# A minibinder against a halobacterial UspA-like protein

The binder covers an exposed β-strand edge of a UspA-like universal stress protein from Halobacteria, along with the flanking helices and both ends of the chain.

Target sequence: MYERVLCPTDGSDNAELAAKRAIRMAKQYNAELHVLYVVEKSREDPEQKGLAEKIAEERKAARSVIERLERNAADAGIAVESTVTTGIPRTAIETYADDHDIGAIVIGSTGADGVSEKLLGTVSKYVVNEAPADVLIVRRDSEIE

Starting binder, 63 residues: PISSLLDFIARSMKDNIYRITESELLKSLDENDDSYEFIKVRKDDDDGFEYYRVPVPKDLKLL

A model of the two together, with the target as the first chain:
Amino acid sequence: MYERVLCPTDGSDNAELAAKRAIRMAKQYNAELHVLYVVEKSREDPEQKGLAEKIAEERKAARSVIERLERNAADAGIAVESTVTTGIPRTAIETYADDHDIGAIVIGSTGADGVSEKLLGTVSKYVVNEAPADVLIVRRDSEIE
Amino acid sequence: PISSLLDFIARSMKDNIYRITESELLKSLDENDDSYEFIKVRKDDDDGFEYYRVPVPKDLKLL
């Protein structure tokens, strides 16, 4: 039985599938749902014009994702706590899970475009290796397409 | 009663749950195979973990 379930998200389709599973899990176990959106800083162009504006735009998108998930959680009658942070996704997830005593992490895998360095791809391997919590790695149902 | 992630999955799945090693799970994540989901769970009797693969749910209501 879990008291707290963490669902890291980047707003991707796979992350949305993971969120649906996390809401269902939280409802079944009367657990709190914790949603963590990590805005990853770009390292390639730290002096790039408009970097601060790009970060601000992603934080706006993160808020939209969070607000939708909060509505879905409320409709399901479960408690939700949401956080948007900027940083390194794997570190943010580990720190959050430890700080909040998370029992289970529900996370999406690499998206359909197959980029191994996408947030969810590399982070899911880290979570398997390092997280002190139970983990469900969610995949797309191919029949949905 | 104490429930686990395996119990949650068993309620939504009718297919077999396959035990795998950590190495097999990590290799599967590198492969572009979307037929399976993966589970890591804490063992009751020690500090270690067990790893499983499970067919992706086919019922949209279970996602």

All structures and binding outcomes here are computed predictions, not experimental measurements. Each trial mutates the parent sequence, meaning the best design so far.

## The strand edge and its surroundings

Trial 1 is Leu25Tyr+Lys40Met+Lys58Pro. Binder Leu25 rests on target Val128, and binder Lys58 forms a salt bridge with target Glu143. Binder Lys40 pairs backbones with target Val135 and hydrogen-bonds to the target backbone at Val127, Val128 and Ala131. The variant underperforms in silico and has no reliable placement. Methionine's inability to donate those side-chain bonds is one possible cause.

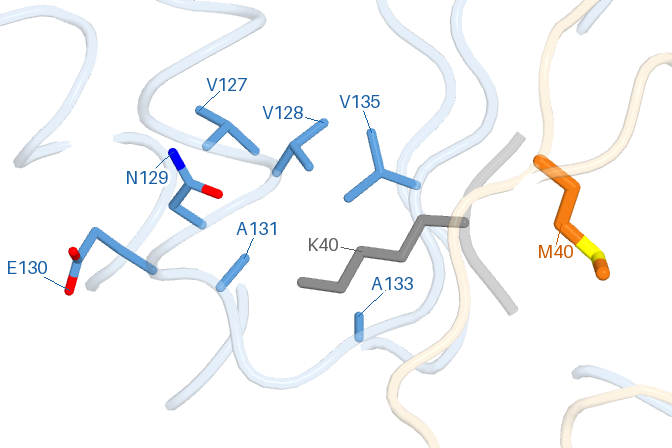
Lys40Met, with the old side chain gray, the new one orange, and target residues including Val128, Ala131 and Val135 blue. Here and below, any dashes link polar atoms that lie close in one sampled model; the text follows the consensus of the predictions, so the two can differ.

Trial 2, Ser12Val+Ser35Lys+Phe49Trp, changes two serines without lasting contacts and a phenylalanine lying against target Pro132. It comes out ahead in the prediction and becomes the parent sequence. Binder Trp49 spans target Pro132 and Ala133, while the other new residues stay unengaged. The broader ring may explain the gain, though it is not tested alone.

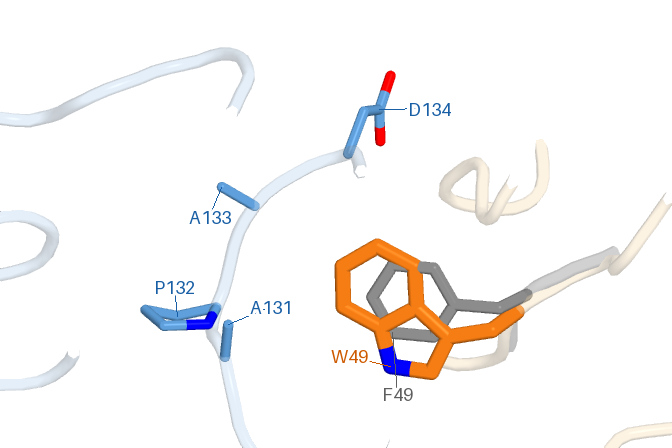
Phe49Trp beside target Pro132 and Ala133.

Trial 3, Leu26Asp+Lys40Phe+Trp49Tyr, replaces that tryptophan, the strand lysine and a leucine touching target Lys125 and Val128. Predicted affinity falls. Binder Phe40 keeps the strand pairing and binder Tyr49 takes over the lysine's bonds to the target backbone, but the aspartate only grazes target Lys125. Lost nonpolar packing may outweigh the new bonds.

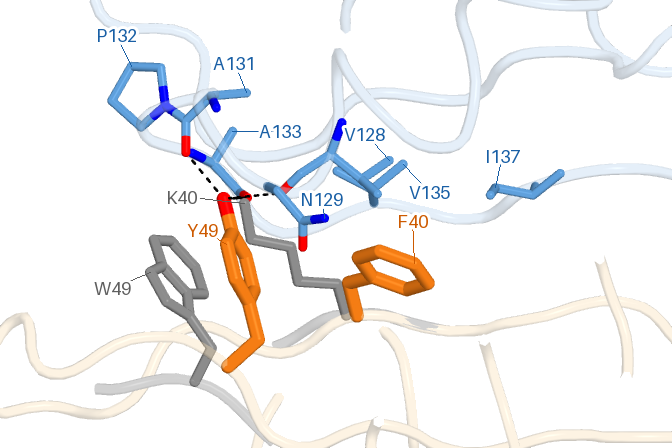
Lys40Phe+Trp49Tyr near target Val128, Ala131 and Val135.

Trial 4, Pro1Leu+Asn32Gln, alters the binder's free first residue and an asparagine skimming target Thr110 to Ala112 and Arg139. It scores level with the parent sequence, which stays. Neither new residue finds a steady partner.

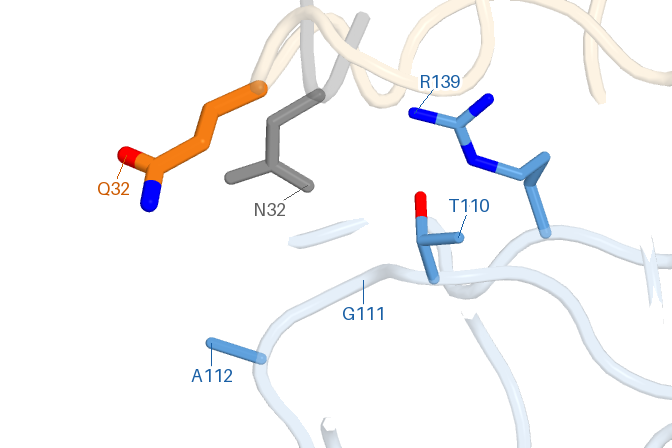
Asn32Gln near target Thr110, Ala112 and Arg139.

Trial 5 is Ile9Gln+Lys40Phe+Leu60Met. Besides the strand lysine, it replaces an isoleucine brushing target Arg21 and a leucine contacting target Arg21 and Arg24. By the model, it is far less likely to bind. Strand pairing survives, but the methionine shifts to target Ile144, and binder Leu25 and Leu26 lose their packing. Phenylalanine cannot supply the lysine's side-chain hydrogen bonds, which may contribute.

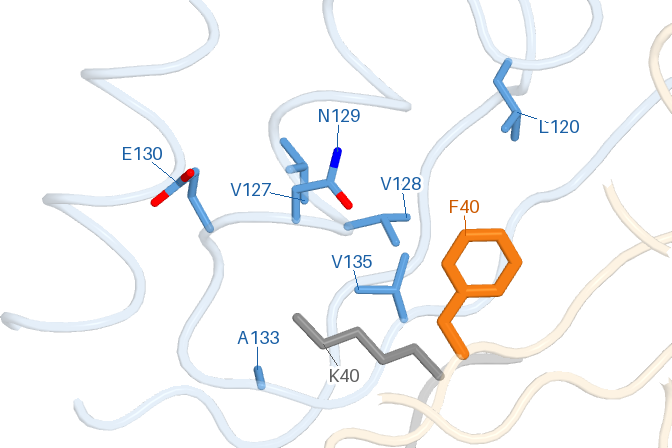
Lys40Phe among target Val127, Val128 and Val135.

Trial 6, Asp34Pro+Lys40Tyr, changes the same lysine and an aspartate lightly touching target Ala112, Arg139 and Arg140. Predicted affinity falls sharply, and no dependable pose emerges. Lysine's amine probably suits the carbonyls at the end of the target helix better than a ring does, though proline could also distort the binder loop.

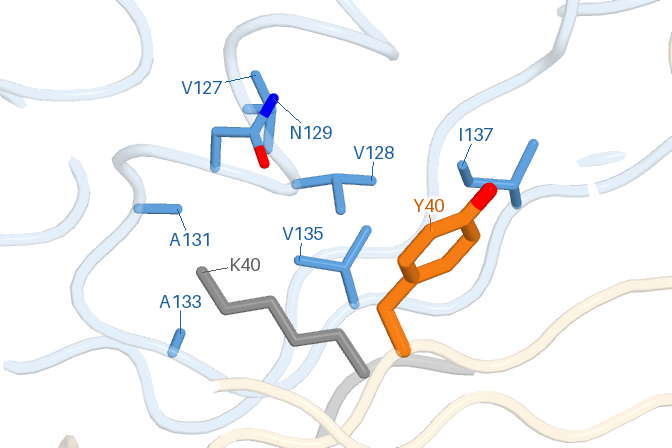
Lys40Tyr near target Val128, Ala131 and Val135.

Trial 7, Asn32Tyr+Arg42Tyr, replaces the loosely held asparagine and an arginine bonded to target Pro132 and Asp134. The prediction is about unchanged, so the parent sequence stands. The bond to target Pro132 goes, suggesting it is dispensable, while the binder backbone still holds target Asp134.

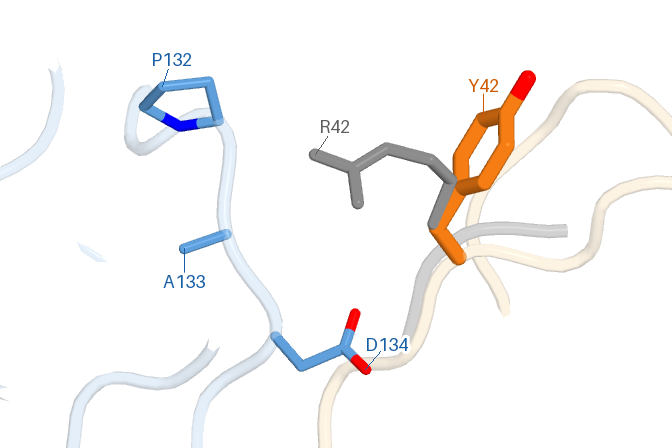
Arg42Tyr beside target Pro132 and Asp134.

## The flanking helices and the target's N-terminus

Trial 8, Leu25Phe+Leu29Gly+Leu60Gln, swaps leucines that meet the target at Val128, at Lys125 and Ile137, and at Arg21 and Arg24, respectively. It roughly ties in silico and is not kept. Glycine loses contact, but binder Phe25 reaches target Asn129 and Ile137, perhaps compensating. Binder Gln60 settles against target Leu17.

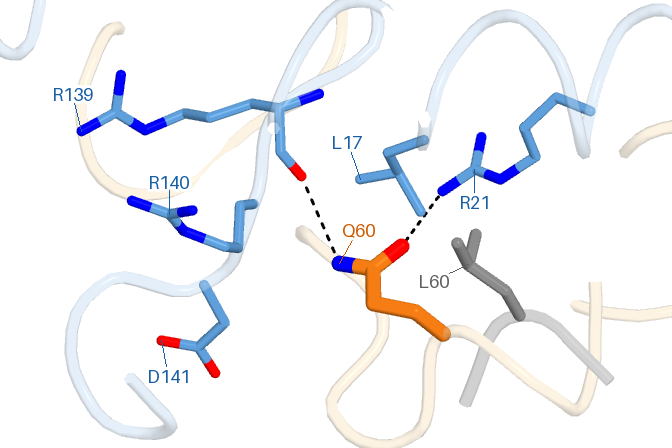
Leu60Gln near target Leu17 and Arg21, with the old binder laid onto the new pose.

Trial 9 is Ser4Ile+Asn32Leu+Lys61Trp. The serine hydrogen-bonds to target Met1 and Tyr29, the asparagine is marginal, and the lysine grazes target Arg24. Predicted affinity holds steady, and the parent sequence remains. Binder Ile4 lies against target Met1, Tyr2 and Tyr29 without those bonds, so packing may suffice here.

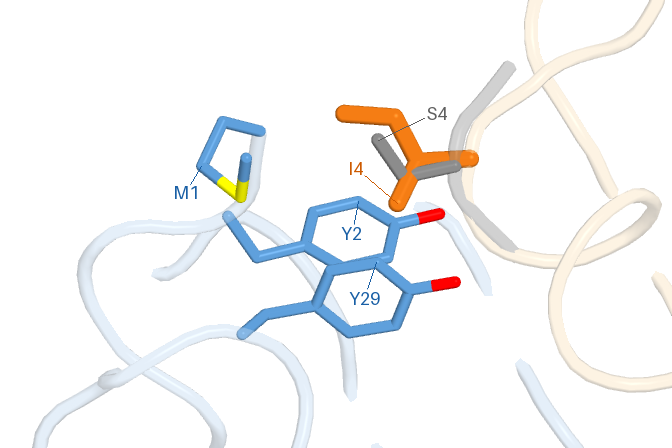
Ser4Ile with target Met1, Tyr2 and Tyr29.

Trial 10, Ser4Pro+Tyr36Phe, changes that serine and a tyrosine in glancing contact with target Arg139. It outperforms the parent sequence in silico and replaces it. Binder Pro4 retains the packing and the backbone bond to target Tyr29, which also gains a bond from binder Asp7. The phenylalanine remains peripheral. Proline often suits a helix's first turn and may steady this one, though neither mutation is isolated.

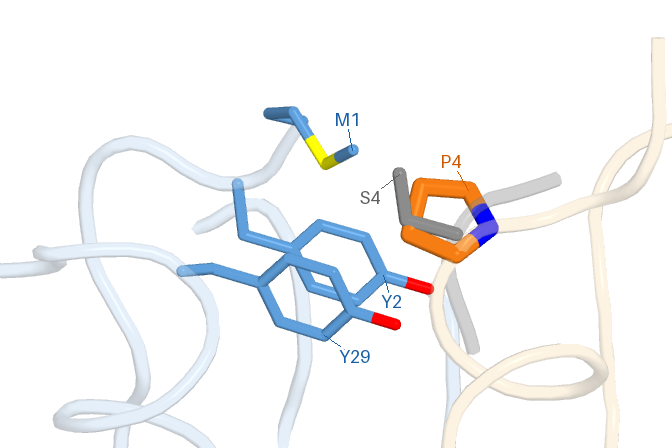
Ser4Pro with target Met1, Tyr2 and Tyr29.

Trial 11, Trp49Asn+Leu63Val, replaces the ring on target Ala133 and the terminal leucine, whose backbone bonds to target Arg24. The variant comes out far behind in the prediction and cannot be placed with confidence. Losing the broad aromatic surface is a plausible cause.

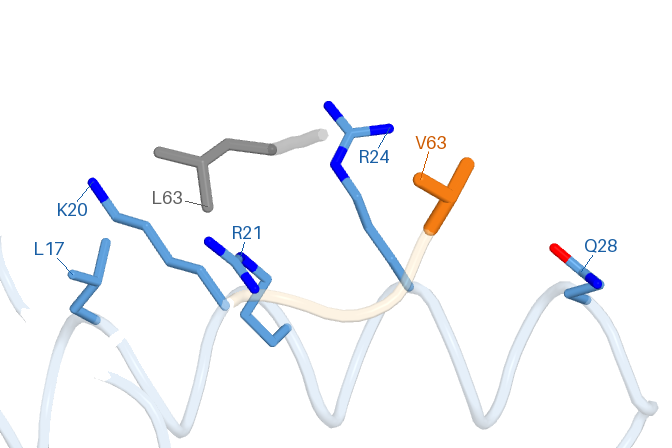
Leu63Val near target Arg21 and Arg24, overlaid on the parent sequence's pose.

Trial 12, Phe8Met+Leu63Lys, changes the same leucine and a ring nestled against target Arg24, Met25 and Tyr29. It scores below the parent sequence. Binder Met8 touches target Met25, Gln28 and Tyr29, but neither new residue holds target Arg24, and binder Asp7 and Ile9 lose contacts. A rigid ring may seat this helix better.

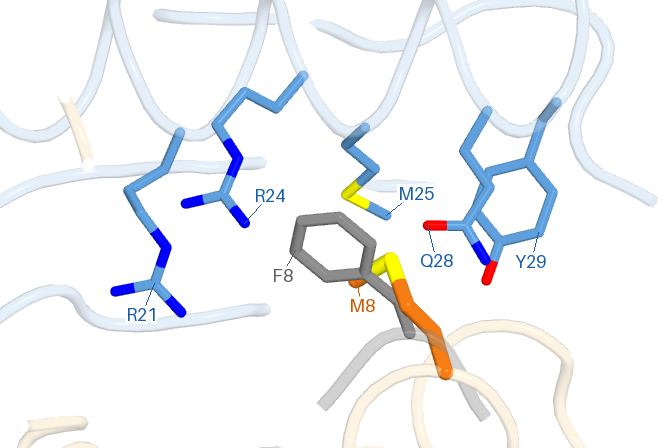
Phe8Met against target Arg24, Met25 and Tyr29.

Trial 13 is Leu5Asn+Arg11Lys. The leucine sits among target Tyr2, Met25, Val135 and Leu136, and the arginine leans on target Gln28. The model finds this variant less likely to bind. Asparagine keeps only target Tyr2, and lysine has no stable partner. A polar amide probably fits this greasy pocket poorly.

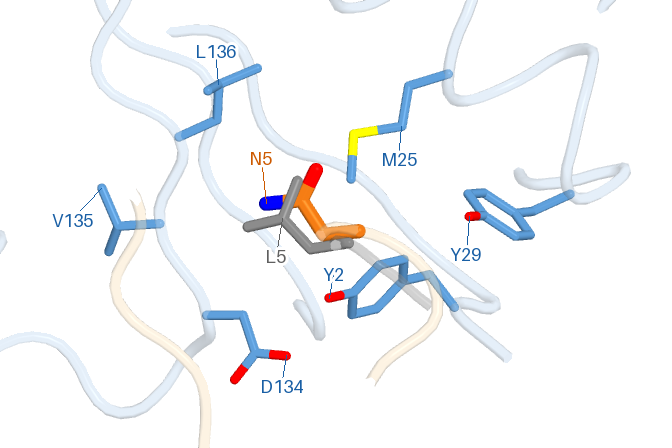
Leu5Asn among target Tyr2, Met25, Val135 and Leu136.

Trial 14, Ser3Asn+Tyr51Phe, alters a serine just reaching target Tyr2 and Asp134 and a tyrosine just reaching target Val128. Predicted affinity rises, and both mutations carry forward. Binder Asn3 hydrogen-bonds to both of the serine's neighbours, and binder Phe51 packs against the valine. Either firmer contact could account for the gain.

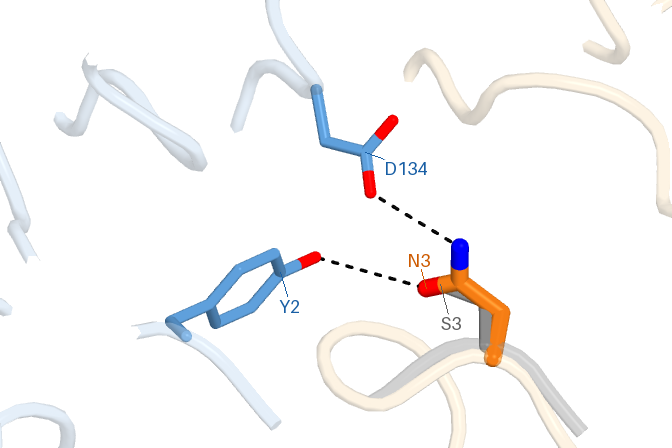
Ser3Asn beside target Tyr2 and Asp134.

## Around the target's C-terminal tail

Trial 15, Met13Leu+Pro55Ala+Asp59Gln, changes a methionine brushing target Arg21 and two residues without steady contacts. It underperforms in silico. None of the replacements engages the target, so direct contacts explain little, although binder Asp34 and Glu37 lose hydrogen bonds to the target's tail.

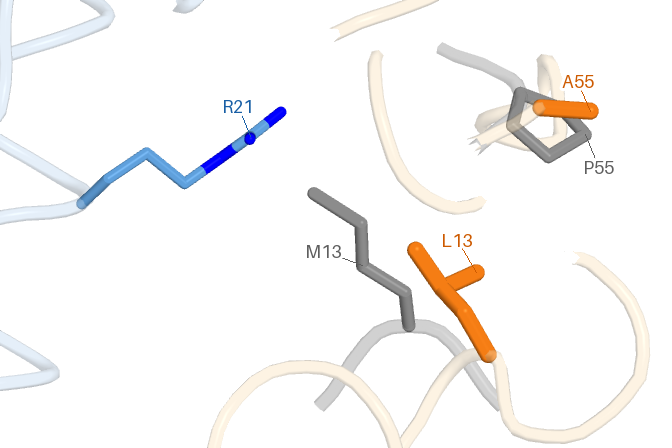
Met13Leu+Pro55Ala with target Arg21.

Trial 16 is Pro4Ile+Asp34Asn+Trp49Tyr. On the target, the proline contacts Tyr2 and Tyr29, the aspartate bonds to Ser142 near the like-charged Asp141, and the tryptophan covers Pro132 and Ala133. The variant scores below the parent sequence. Binder Asn34 bonds to target Gly111 and Arg139 instead, binder Tyr49 makes only slight contact, and bonds to target Tyr29 disappear. These losses may outweigh any relief of charge repulsion.

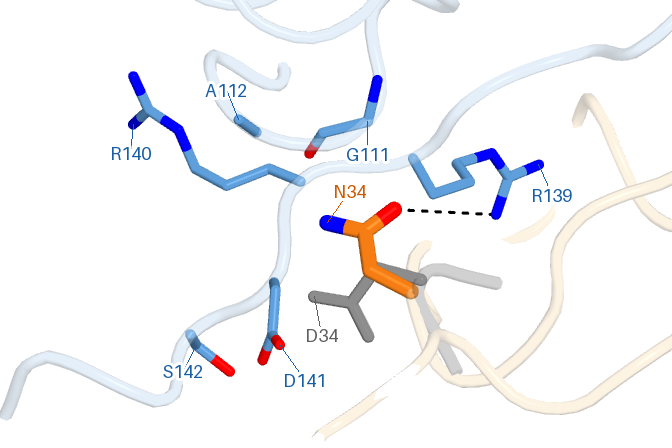
Asp34Asn near target Gly111, Arg139, Asp141 and Ser142.

Trial 17, Ile39Leu+Val56Gly, replaces an isoleucine skimming target Val135 and Leu136 and a valine resting on target Arg139 and Asp141. It comes out behind in the prediction. The leucine now packs against target Leu136, but glycine lets go of the tail and may loosen the binder loop.

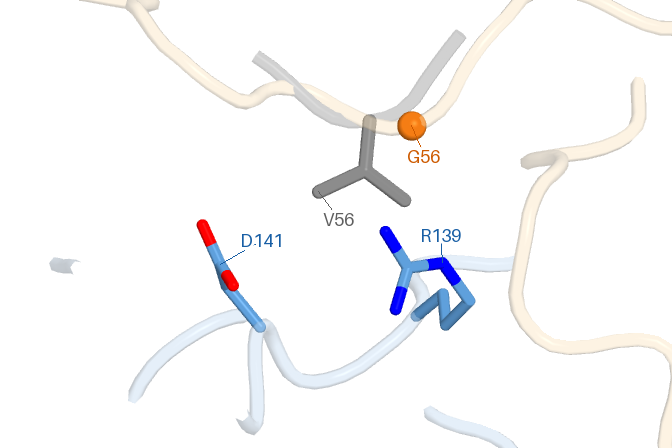
Val56Gly beside target Arg139 and Asp141.

## The whole interface

The best design comes from trial 14 and carries Ser3Asn+Ser4Pro+Ser12Val+Ser35Lys+Tyr36Phe+Phe49Trp+Tyr51Phe. It scores far above the start, with a confidently predicted interface.

Final binder: PINPLLDFIARVMKDNIYRITESELLKSLDENDDKFEFIKVRKDDDDGWEFYRVPVPKDLKLL

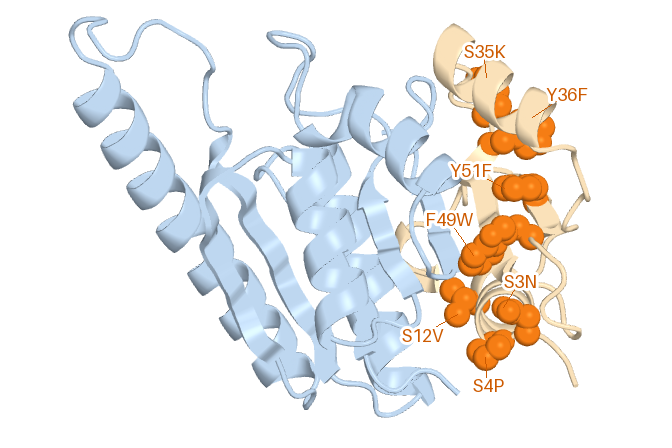
The final complex, with the target pale blue, the binder pale orange and side chains that differ from the start as orange spheres.

The predictions favor a binder that pairs with the target strand, through binder Phe38 and Lys40, and covers the nonpolar patches on either side. On one side, binder Leu5 and Phe8 supply aliphatic and aromatic bulk around target Met25, with a proline at binder position 4 and a hydrogen-bonding amide at 3. On the other, binder Leu25, Leu26 and Phe51 cover target Val128, binder Lys40 caps the target helix, and a large ring at binder position 49 covers target Pro132 and Ala133. Binder Asp34, Glu37 and Val56 hold the target's tail, while binder positions 32 and 42 appear tolerant.

The predictions disfavor hydrophobic or aromatic replacements for binder Lys40, small polar residues at binder positions 5, 26 and 49, methionine at 8 and glycine at 56. Since every trial combines mutations, each of these preferences remains an inference.